The binder covered a largely helical surface of the UPF0342 protein KMP11_01840 from Gemella, where aromatic and aliphatic side chains lay among polar and charged ones. It was a 125-residue nanobody (VHH). All structures and binding effects described here were computed, not measured.

Target sequence (possibly one domain of the protein): MTNLYDKANELERALRADENYKTVEGAFEAVKENAESDKLYKEFISVQEEFMTLMNKGEQPSEEKTTKFQELQAKLLADEKVNNLIQAQQRLQITLDDINKIIYKPLEELFNKYEK

Starting nanobody: QVQLVESGGGLVQTGGSLRLSCAASGRTSSLYVMGWFRQAPGKEREFVSSISVKGGSTFYANSVKGRFTISRDNAKNTVYLQMNSLKAEDTAVYYCAALSGGGNAYLFELSFQYWGQGTQVTVSS

Folding the sequences together gives this model.
Amino acid sequence: MTNLYDKANELERALRADENYKTVEGAFEAVKENAESDKLYKEFISVQEEFMTLMNKGEQPSEEKTTKFQELQAKLLADEKVNNLIQAQQRLQITLDDINKIIYKPLEELFNKYEK
Amino acid sequence: QVQLVESGGGLVQTGGSLRLSCAASGRTSSLYVMGWFRQAPGKEREFVSSISVKGGSTFYANSVKGRFTISRDNAKNTVYLQMNSLKAEDTAVYYCAALSGGGNAYLFELSFQYWGQGTQVTVSS
Repeated sequence: MTNLYDKANELERALRADENYKTVEGAFEAVKENAESDKLYKEFISVQEEFMTLMNKGEQPSEEKTTKFQELQAKLLADEKVNNLIQAQQRLQITLDDINKIIYKPLEELFNKYEK
Repeated sequence: QVQLVESGGGLVQTGGSLRLSCAASGRTSSLYVMGWFRQAPGKEREFVSSISVKGGSTFYANSVKGRFTISRDNAKNTVYLQMNSLKAEDTAVYYCAALSGGGNAYLFELSFQYWGQGTQVTVSS
């Protein structure tokens, strides 16, 4: 398959060379180099997994868990390295969303024609 | 690119109610969570409430649980915050926020990618 999948592989290589992607790489290294930041970021990831589980089950966190999450936010905002990593990831996500818009545009156009 | 526009803020007496609205436009199909944060003068912005786009799971800060209700109109990509039993400490600029991409926590300001300009809520005696 040298047409569509070859272009997808080219996009992957372009993404790896992207400045937003490289910023995320550098931010990950900065977090890993600091034991306190590394521990804090791992706690953030664990909380994300917990929220995904609750969302998938249609459940809500307990009052105790909600308090612990709010306390974690204060720590995240105070840690410069973790804060930088999370912000870099969010900027990269915007790029990925833009790429997805381009990829899905033909399907959006087909559905728009059908509904007319 | 997602744009968020808040409305419904204003002046209200203690014990009163307000309903905030947040209309999302643009690439809304990528959104997973929408929510509300607030910032009182001289304080850090704090989480108020959020709702997942899929399944409609809701989350509330302890300070507003039981008084505020978040809801979403799927057809209009609009999120509402019904604020009842308002107190002076609820006075703040309320910001609508939205999150795309998977795996981020719904309570953390840092996880939200898109932000509205805010709407003022003032609760007076």

Numbering runs sequentially along each chain rather than following an antibody scheme. The starting design, which could not be placed reliably on the target, served as the first lead.

## Trial 1: L107I

L107I, in CDR3, scored level with the starting design. Moving the side chain's branch closer to the backbone left the binding mode unresolved, so there were no dependable contacts to compare. The lead was unchanged.

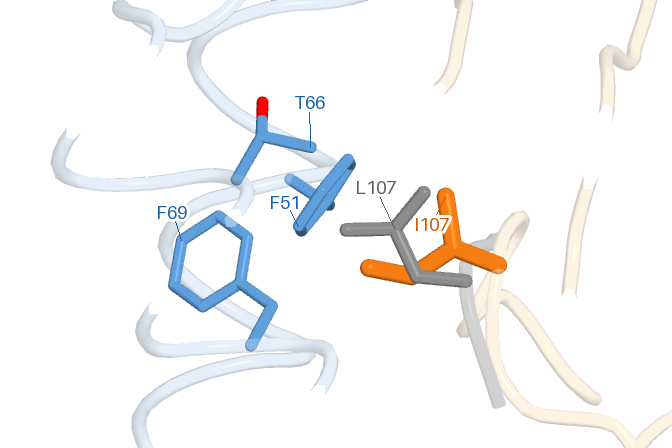
L107I near target F51, T66 and F69, with the old side chain in gray, the new one in orange and target residues in blue. Here and below, any dashes link polar atoms that lie close in one sampled model; the discussion ignores those that don't recur across predictions.

## Trial 2: S57Y+L107R

S57Y+L107R scored below the current lead and was dropped. It put an aromatic ring in CDR2 and a positive charge in CDR3. Neither design had a trustworthy placement, so the decline could not be traced to a contact or to either substitution.

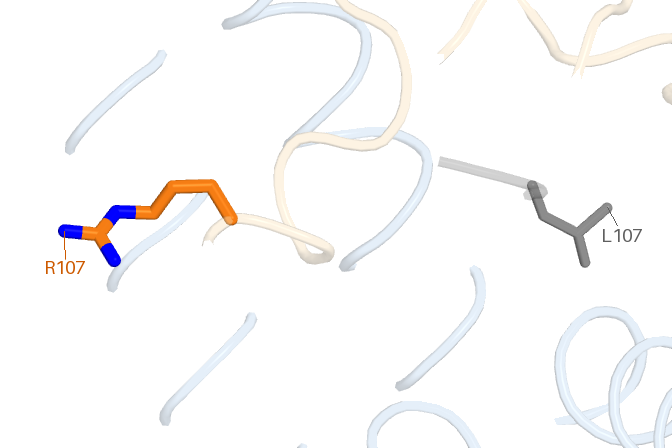
L107R, with the old binder laid onto the new pose and no target residue close enough to draw.

## Trial 3: L99E

The CDR3 substitution L99E was predicted to stabilize the complex greatly, and it became the current lead. The nanobody now had a defined position on the target, yet E99 made no consistent contact there. Replacing a hydrophobic side chain with an acidic one may have favored a suitable loop conformation, but the contacts did not explain the gain.

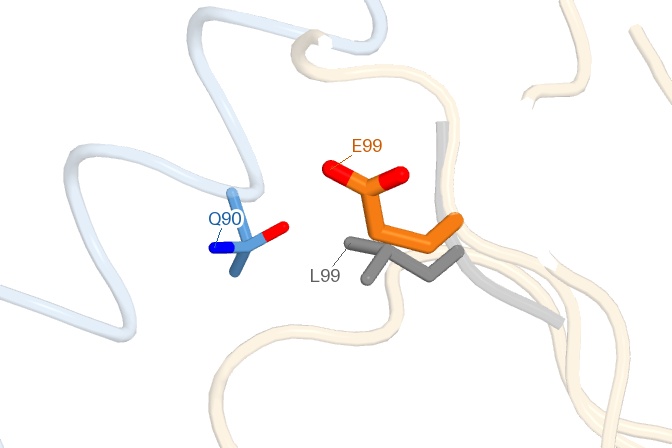
L99E with target Q90.

## Trial 4: S29K+Y106M

With S29K+Y106M, the design scored below the current lead and was not kept. In CDR1, lysine only grazed target E108, as serine had, and formed no salt bridge. In CDR3, Y106 had rested against target F51 and M55, whereas methionine retained only F51. Losing the broad ring was a plausible cost, though the substitutions were not separated.

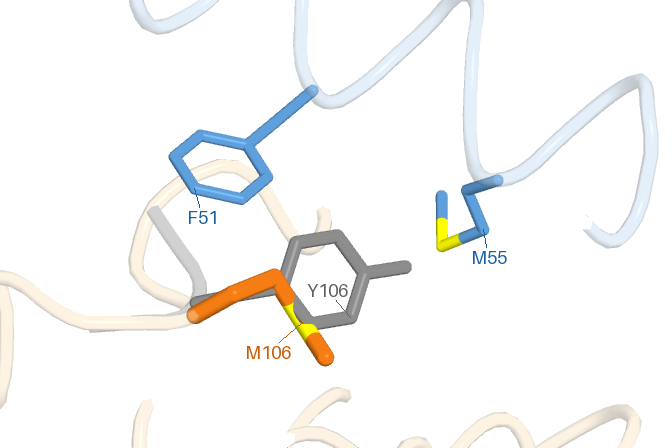
Y106M with target F51 and M55.

## Trial 5: S111L

S111L, in CDR3, scored above the current lead and replaced it. Serine had hardly reached target F44 and Q90, while leucine packed against both, and binder L110 gained contact with target Q87. Binder N104, F108 and Q113 lost their packing with target Q48, F69 and Q93, respectively. Filling the space beside the F44 ring with a nonpolar side chain apparently outweighed those losses.

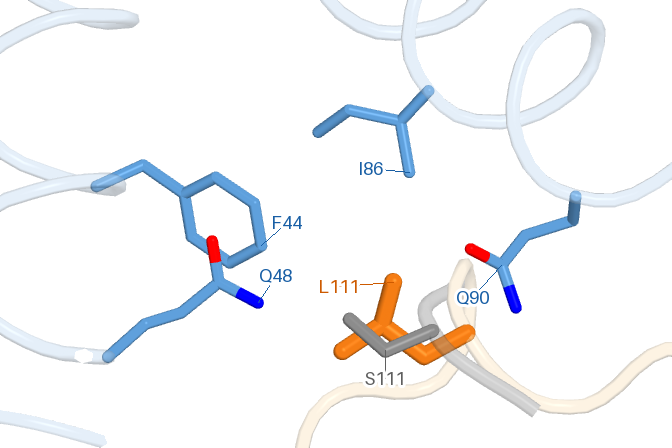
S111L among target F44, Q48, I86 and Q90.

## Trial 6: L107I

On the lead carrying L99E+S111L, L107I was predicted to destabilize the complex. Leucine had lain against target F69 and Q70; isoleucine kept F69 but exchanged Q70 for F51. Binder Y106 left target P61 and F69 for M55, binder F108 picked up target F51, and binder N104 lost target M52. The altered branching seemed to shift the loop into a poorer fit, so leucine stayed.

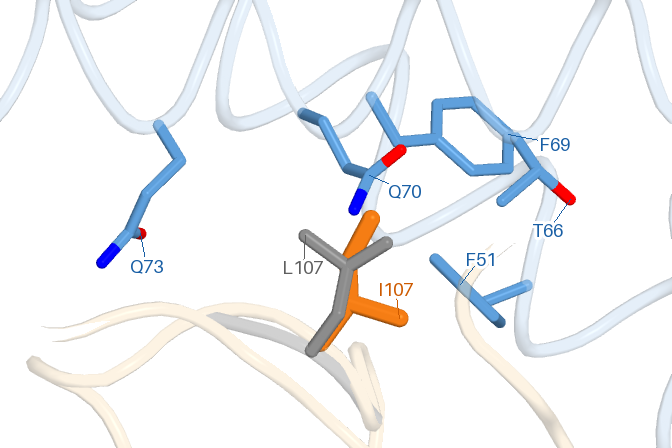
L107I with target F51, T66, F69, Q70 and Q73.

## Trial 7: S100T+Y114N

The CDR3 pair S100T+Y114N scored far below the current lead and was discarded. Binder S100 had hydrogen-bonded to target D97, and binder Y114 had just brushed target I94. The variant could no longer be placed with confidence. Threonine's extra methyl or the missing aromatic ring might have disturbed the loop, but the responsibility could not be assigned.

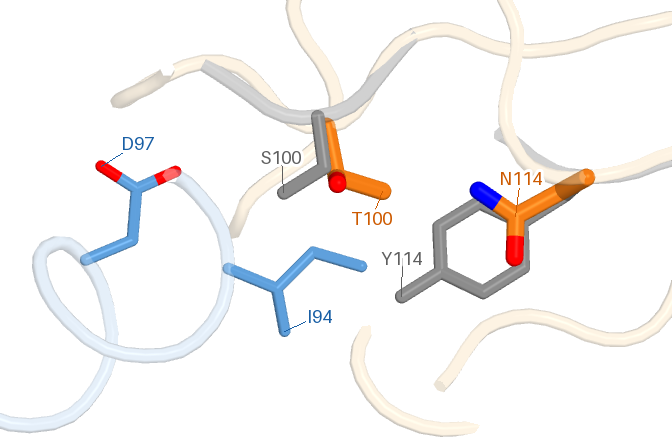
S100T+Y114N laid onto the earlier design's pose, beside target I94 and D97.

## Trial 8: L110F

L110F, also in CDR3, scored below the current lead. Leucine had nestled among target L76, L77, N83, I86 and Q87. Phenylalanine gave up N83 and Q87, reached F44 and Q73, and made a backbone hydrogen bond to Q90, while binder F108 lost target L72 and L76.

Gains elsewhere, including a salt bridge from binder R27 to target E108 and a hydrogen bond from binder Y114 to target D97, did not compensate. The larger ring probably displaced its neighbor from a useful hydrophobic patch. Leucine was retained.

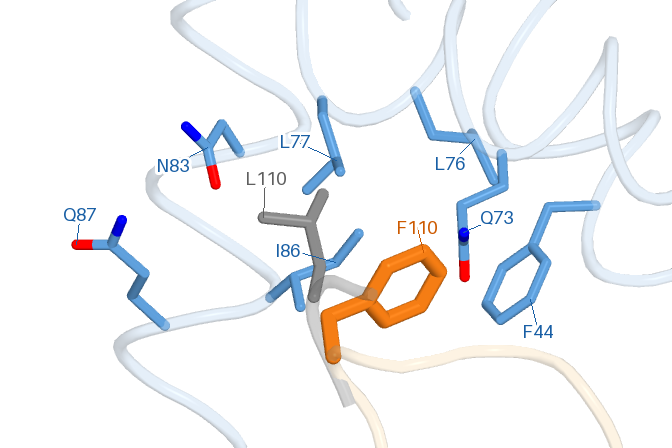
L110F among target F44, Q73, L76, L77, N83, I86 and Q87.

## Trial 9: Q113L+Y114W

A large destabilization was predicted for Q113L+Y114W, at the end of CDR3, and the lead stood. Binder Q113 had packed against target Q90 and I94, with Y114 at the fringe of I94. No reliable binding mode remained after the substitutions. Removing the amide or enlarging the ring could each have been responsible.

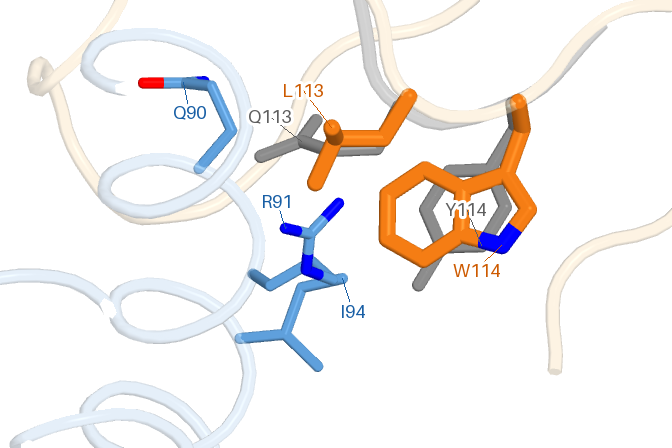
Q113L+Y114W laid onto the earlier design's pose, near target Q90, R91 and I94.

## Trial 10: F59Y

F59Y, in CDR2, scored far below the current lead and was set aside. Phenylalanine had sat against target F51, M55, Q60 and P61, but with tyrosine the nanobody's position became uncertain. Only a hydroxyl had been added, suggesting that this mostly nonpolar site lacked either room for it or a hydrogen-bonding partner.

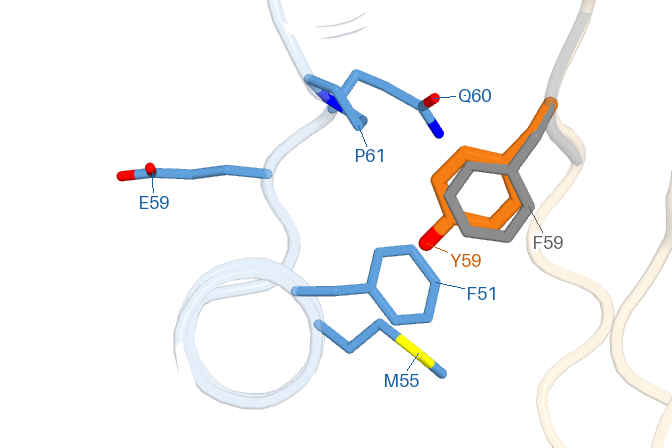
F59Y laid onto the earlier design's pose, with target F51, M55, E59, Q60 and P61.

## Trial 11: L107F

The CDR3 substitution L107F was predicted to destabilize the complex and was not adopted. Like isoleucine, phenylalanine contacted target F51 and F69 in place of F69 and Q70. Binder Y106 again traded target P61 and F69 for M55, and binder L110 lost target Q87. The recurring shift suggested that leucine's shape mattered more than hydrophobicity alone.

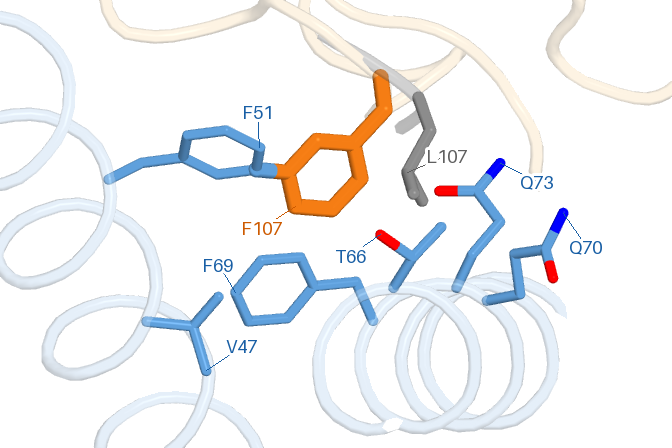
L107F with target V47, F51, T66, F69, Q70 and Q73.

## Trial 12: E109S

With E109S in CDR3, the design scored far below the current lead, so glutamate stayed. Binder E109 had hydrogen-bonded to target Q73 through its backbone, which serine could in principle also do, yet the variant had no dependable placement. That contact did not account for the result; the glutamate's charge or its influence on loop shape may have mattered.

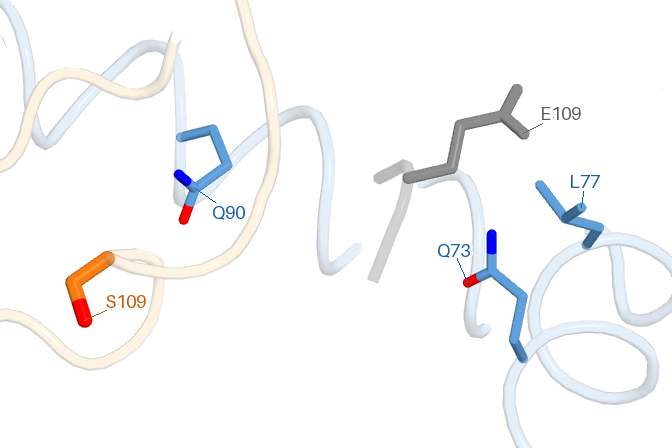
E109S laid onto the earlier design's pose, near target Q73, L77 and Q90.

## Trial 13: S52N+S100R

S52N+S100R was predicted to stabilize the complex and became the current lead. In CDR2, asparagine touched target M55 as lightly as serine had. In CDR3, the serine's hydrogen bond to target D97 gave way to arginine salt bridges with D97 and D98, plus packing against I94. Binder R27 also no longer lay close to the like-charged target K101. A long, positive side chain suited this acidic patch and was the likelier contributor, although neither substitution was made alone.

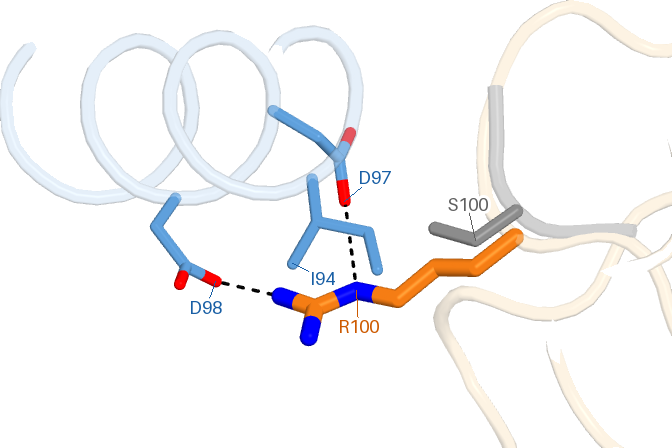
S100R with target I94, D97 and D98.

## Trial 14: L107I

Applied to the lead containing N52 and R100, L107I scored below it and was dropped. Isoleucine kept target F69 and Q70 but swapped Q73 for F51. Binder Y106 lost target P61, binder F59 lost target Q60, and binder R100 lost its salt bridge to target D97. New packing by binder Y106, F108 and L111, against target Q48, F51 and I86 respectively, apparently did not offset this wider disturbance.

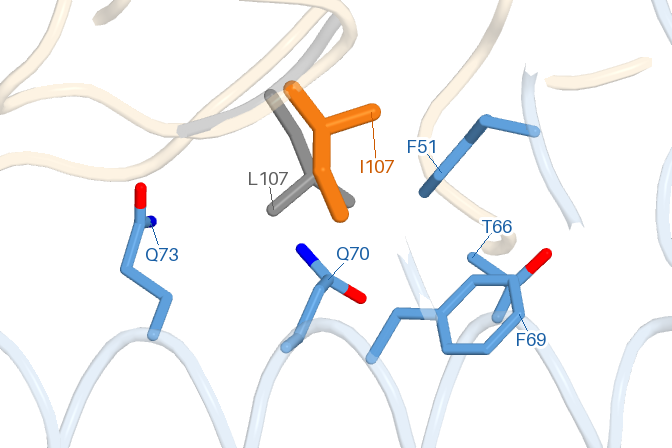
L107I beside target F51, T66, F69, Q70 and Q73.

## Trial 15: L110F+Q113R

L110F+Q113R, both in CDR3, was predicted to destabilize the complex severely, leaving the lead in place. Binder L110 had occupied the patch around target L76, L77 and I86. Binder Q113 had packed against target Q90 and I94 and hydrogen-bonded to the Q90 backbone. The variant's binding mode was unresolved. Since L110F alone had cost less on an earlier lead, arginine may have added to the damage.

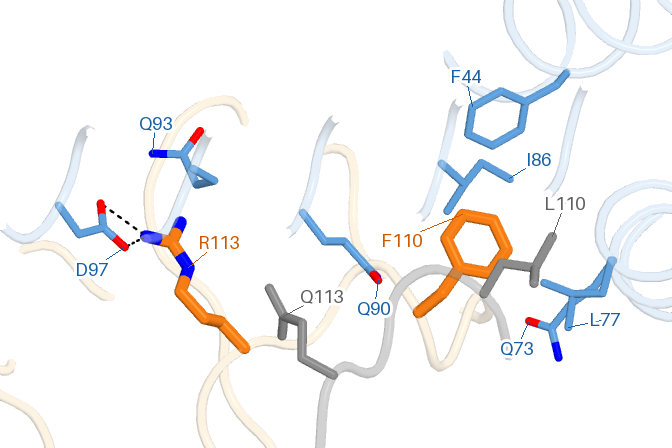
L110F+Q113R with target F44, Q73, L77, I86, Q90, Q93 and D97.

## Trial 16: R100G

R100G scored below the current lead, and arginine was kept in CDR3. Glycine made only glancing contact with target D97, losing the salt bridges to D97 and D98 and the packing against I94. This single substitution supported a real contribution from arginine in the model, though glycine's flexibility could also have hurt.

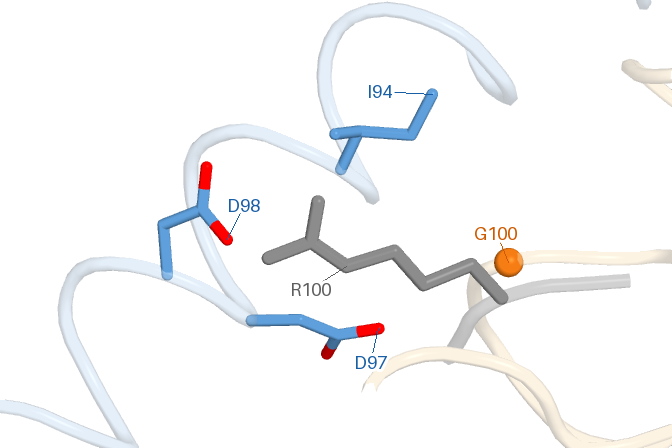
R100G with target I94, D97 and D98.

## Trial 17: Y114F

Y114F, at the end of CDR3, scored about the same as the current lead and was not carried forward. Phenylalanine packed against target I94, which tyrosine had only skimmed, but binder R100 lost its own contact with I94. The changes may have cancelled out, and the hydroxyl appeared dispensable.

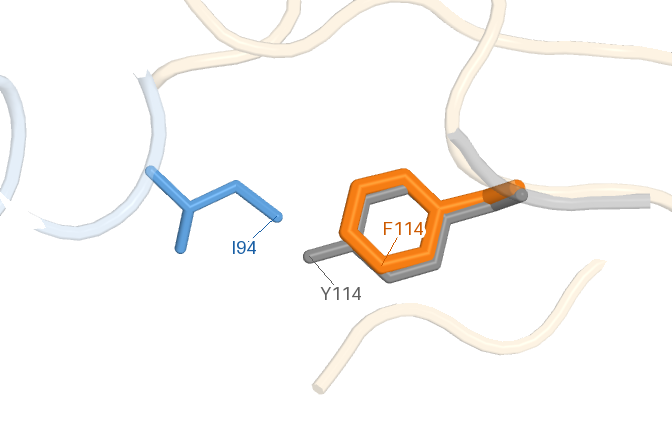
Y114F with target I94.

## Trial 18: Y106F+L111S

The CDR3 pair Y106F+L111S scored far below the current lead and was discarded. Phenylalanine kept target F51 and F69 but lost P61 and the tyrosine's hydrogen bond to T66. Serine scarcely reached target F44 and Q90, giving up leucine's packing and its backbone hydrogen bond to Q90. Reversing the earlier S111L gain probably hurt, while the separate cost of Y106F remained unknown.

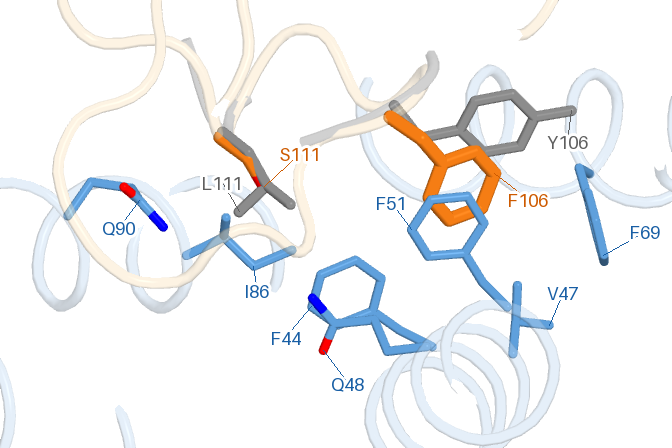
Y106F+L111S with target F44, V47, Q48, F51, F69, I86 and Q90.

## The final design and what the target favored

The best design came from trial 13 and carried S52N+L99E+S100R+L111 in place of the starting residues, the last arising from S111L. It scored far above the start and had a confidently modelled interface.

Final nanobody: QVQLVESGGGLVQTGGSLRLSCAASGRTSSLYVMGWFRQAPGKEREFVSSINVKGGSTFYANSVKGRFTISRDNAKNTVYLQMNSLKAEDTAVYYCAAERGGGNAYLFELLFQYWGQGTQVTVSS

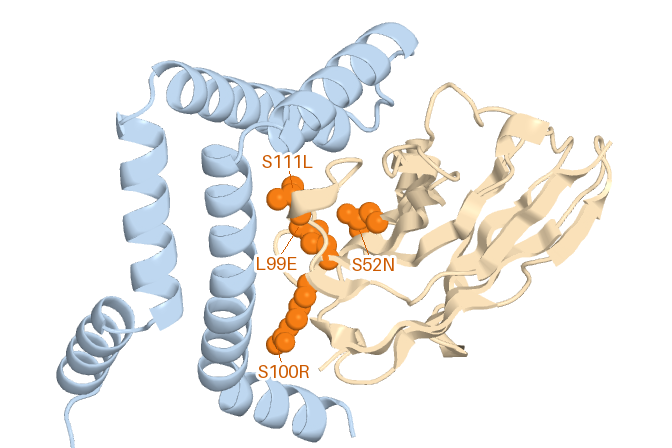
The whole final complex, with the target in pale blue, the binder in pale orange and side chains that differ from the start as orange spheres.

The predictions favored a closely fitted, mostly hydrophobic stretch of CDR3. Binder Y106 lay against target F51, P61 and F69 and hydrogen-bonded to T66. Leucines suited binder position 107 beside target F69, position 110 beside target L76, L77 and I86, and position 111 beside target F44. Binder F108, never varied, covered target F44, V47, L72, Q73 and L76. In CDR2, position 59 favored a plain phenyl ring against target F51, M55 and P61.

Around this core, the models favored arginine at binder position 100, facing target D97 and D98, and glutamates at 99 and 109 for reasons the contacts left open. Binder Q113 supplied a hydrogen bond to the target Q90 backbone, though it was only varied in pairs. Untested support came from binder R27 at target D98, binder S57 and T58 at target M55 and Q60, and framework N62 at target E63, T66 and T67.

The predictions argued against a hydroxyl on the ring at binder position 59, isoleucine or phenylalanine at 107, an aromatic ring at 110, and very small side chains at 100, 109 or 111. Added bulk was favored where a side chain had fallen short of the target, and disfavored where it rearranged neighbors that already fitted.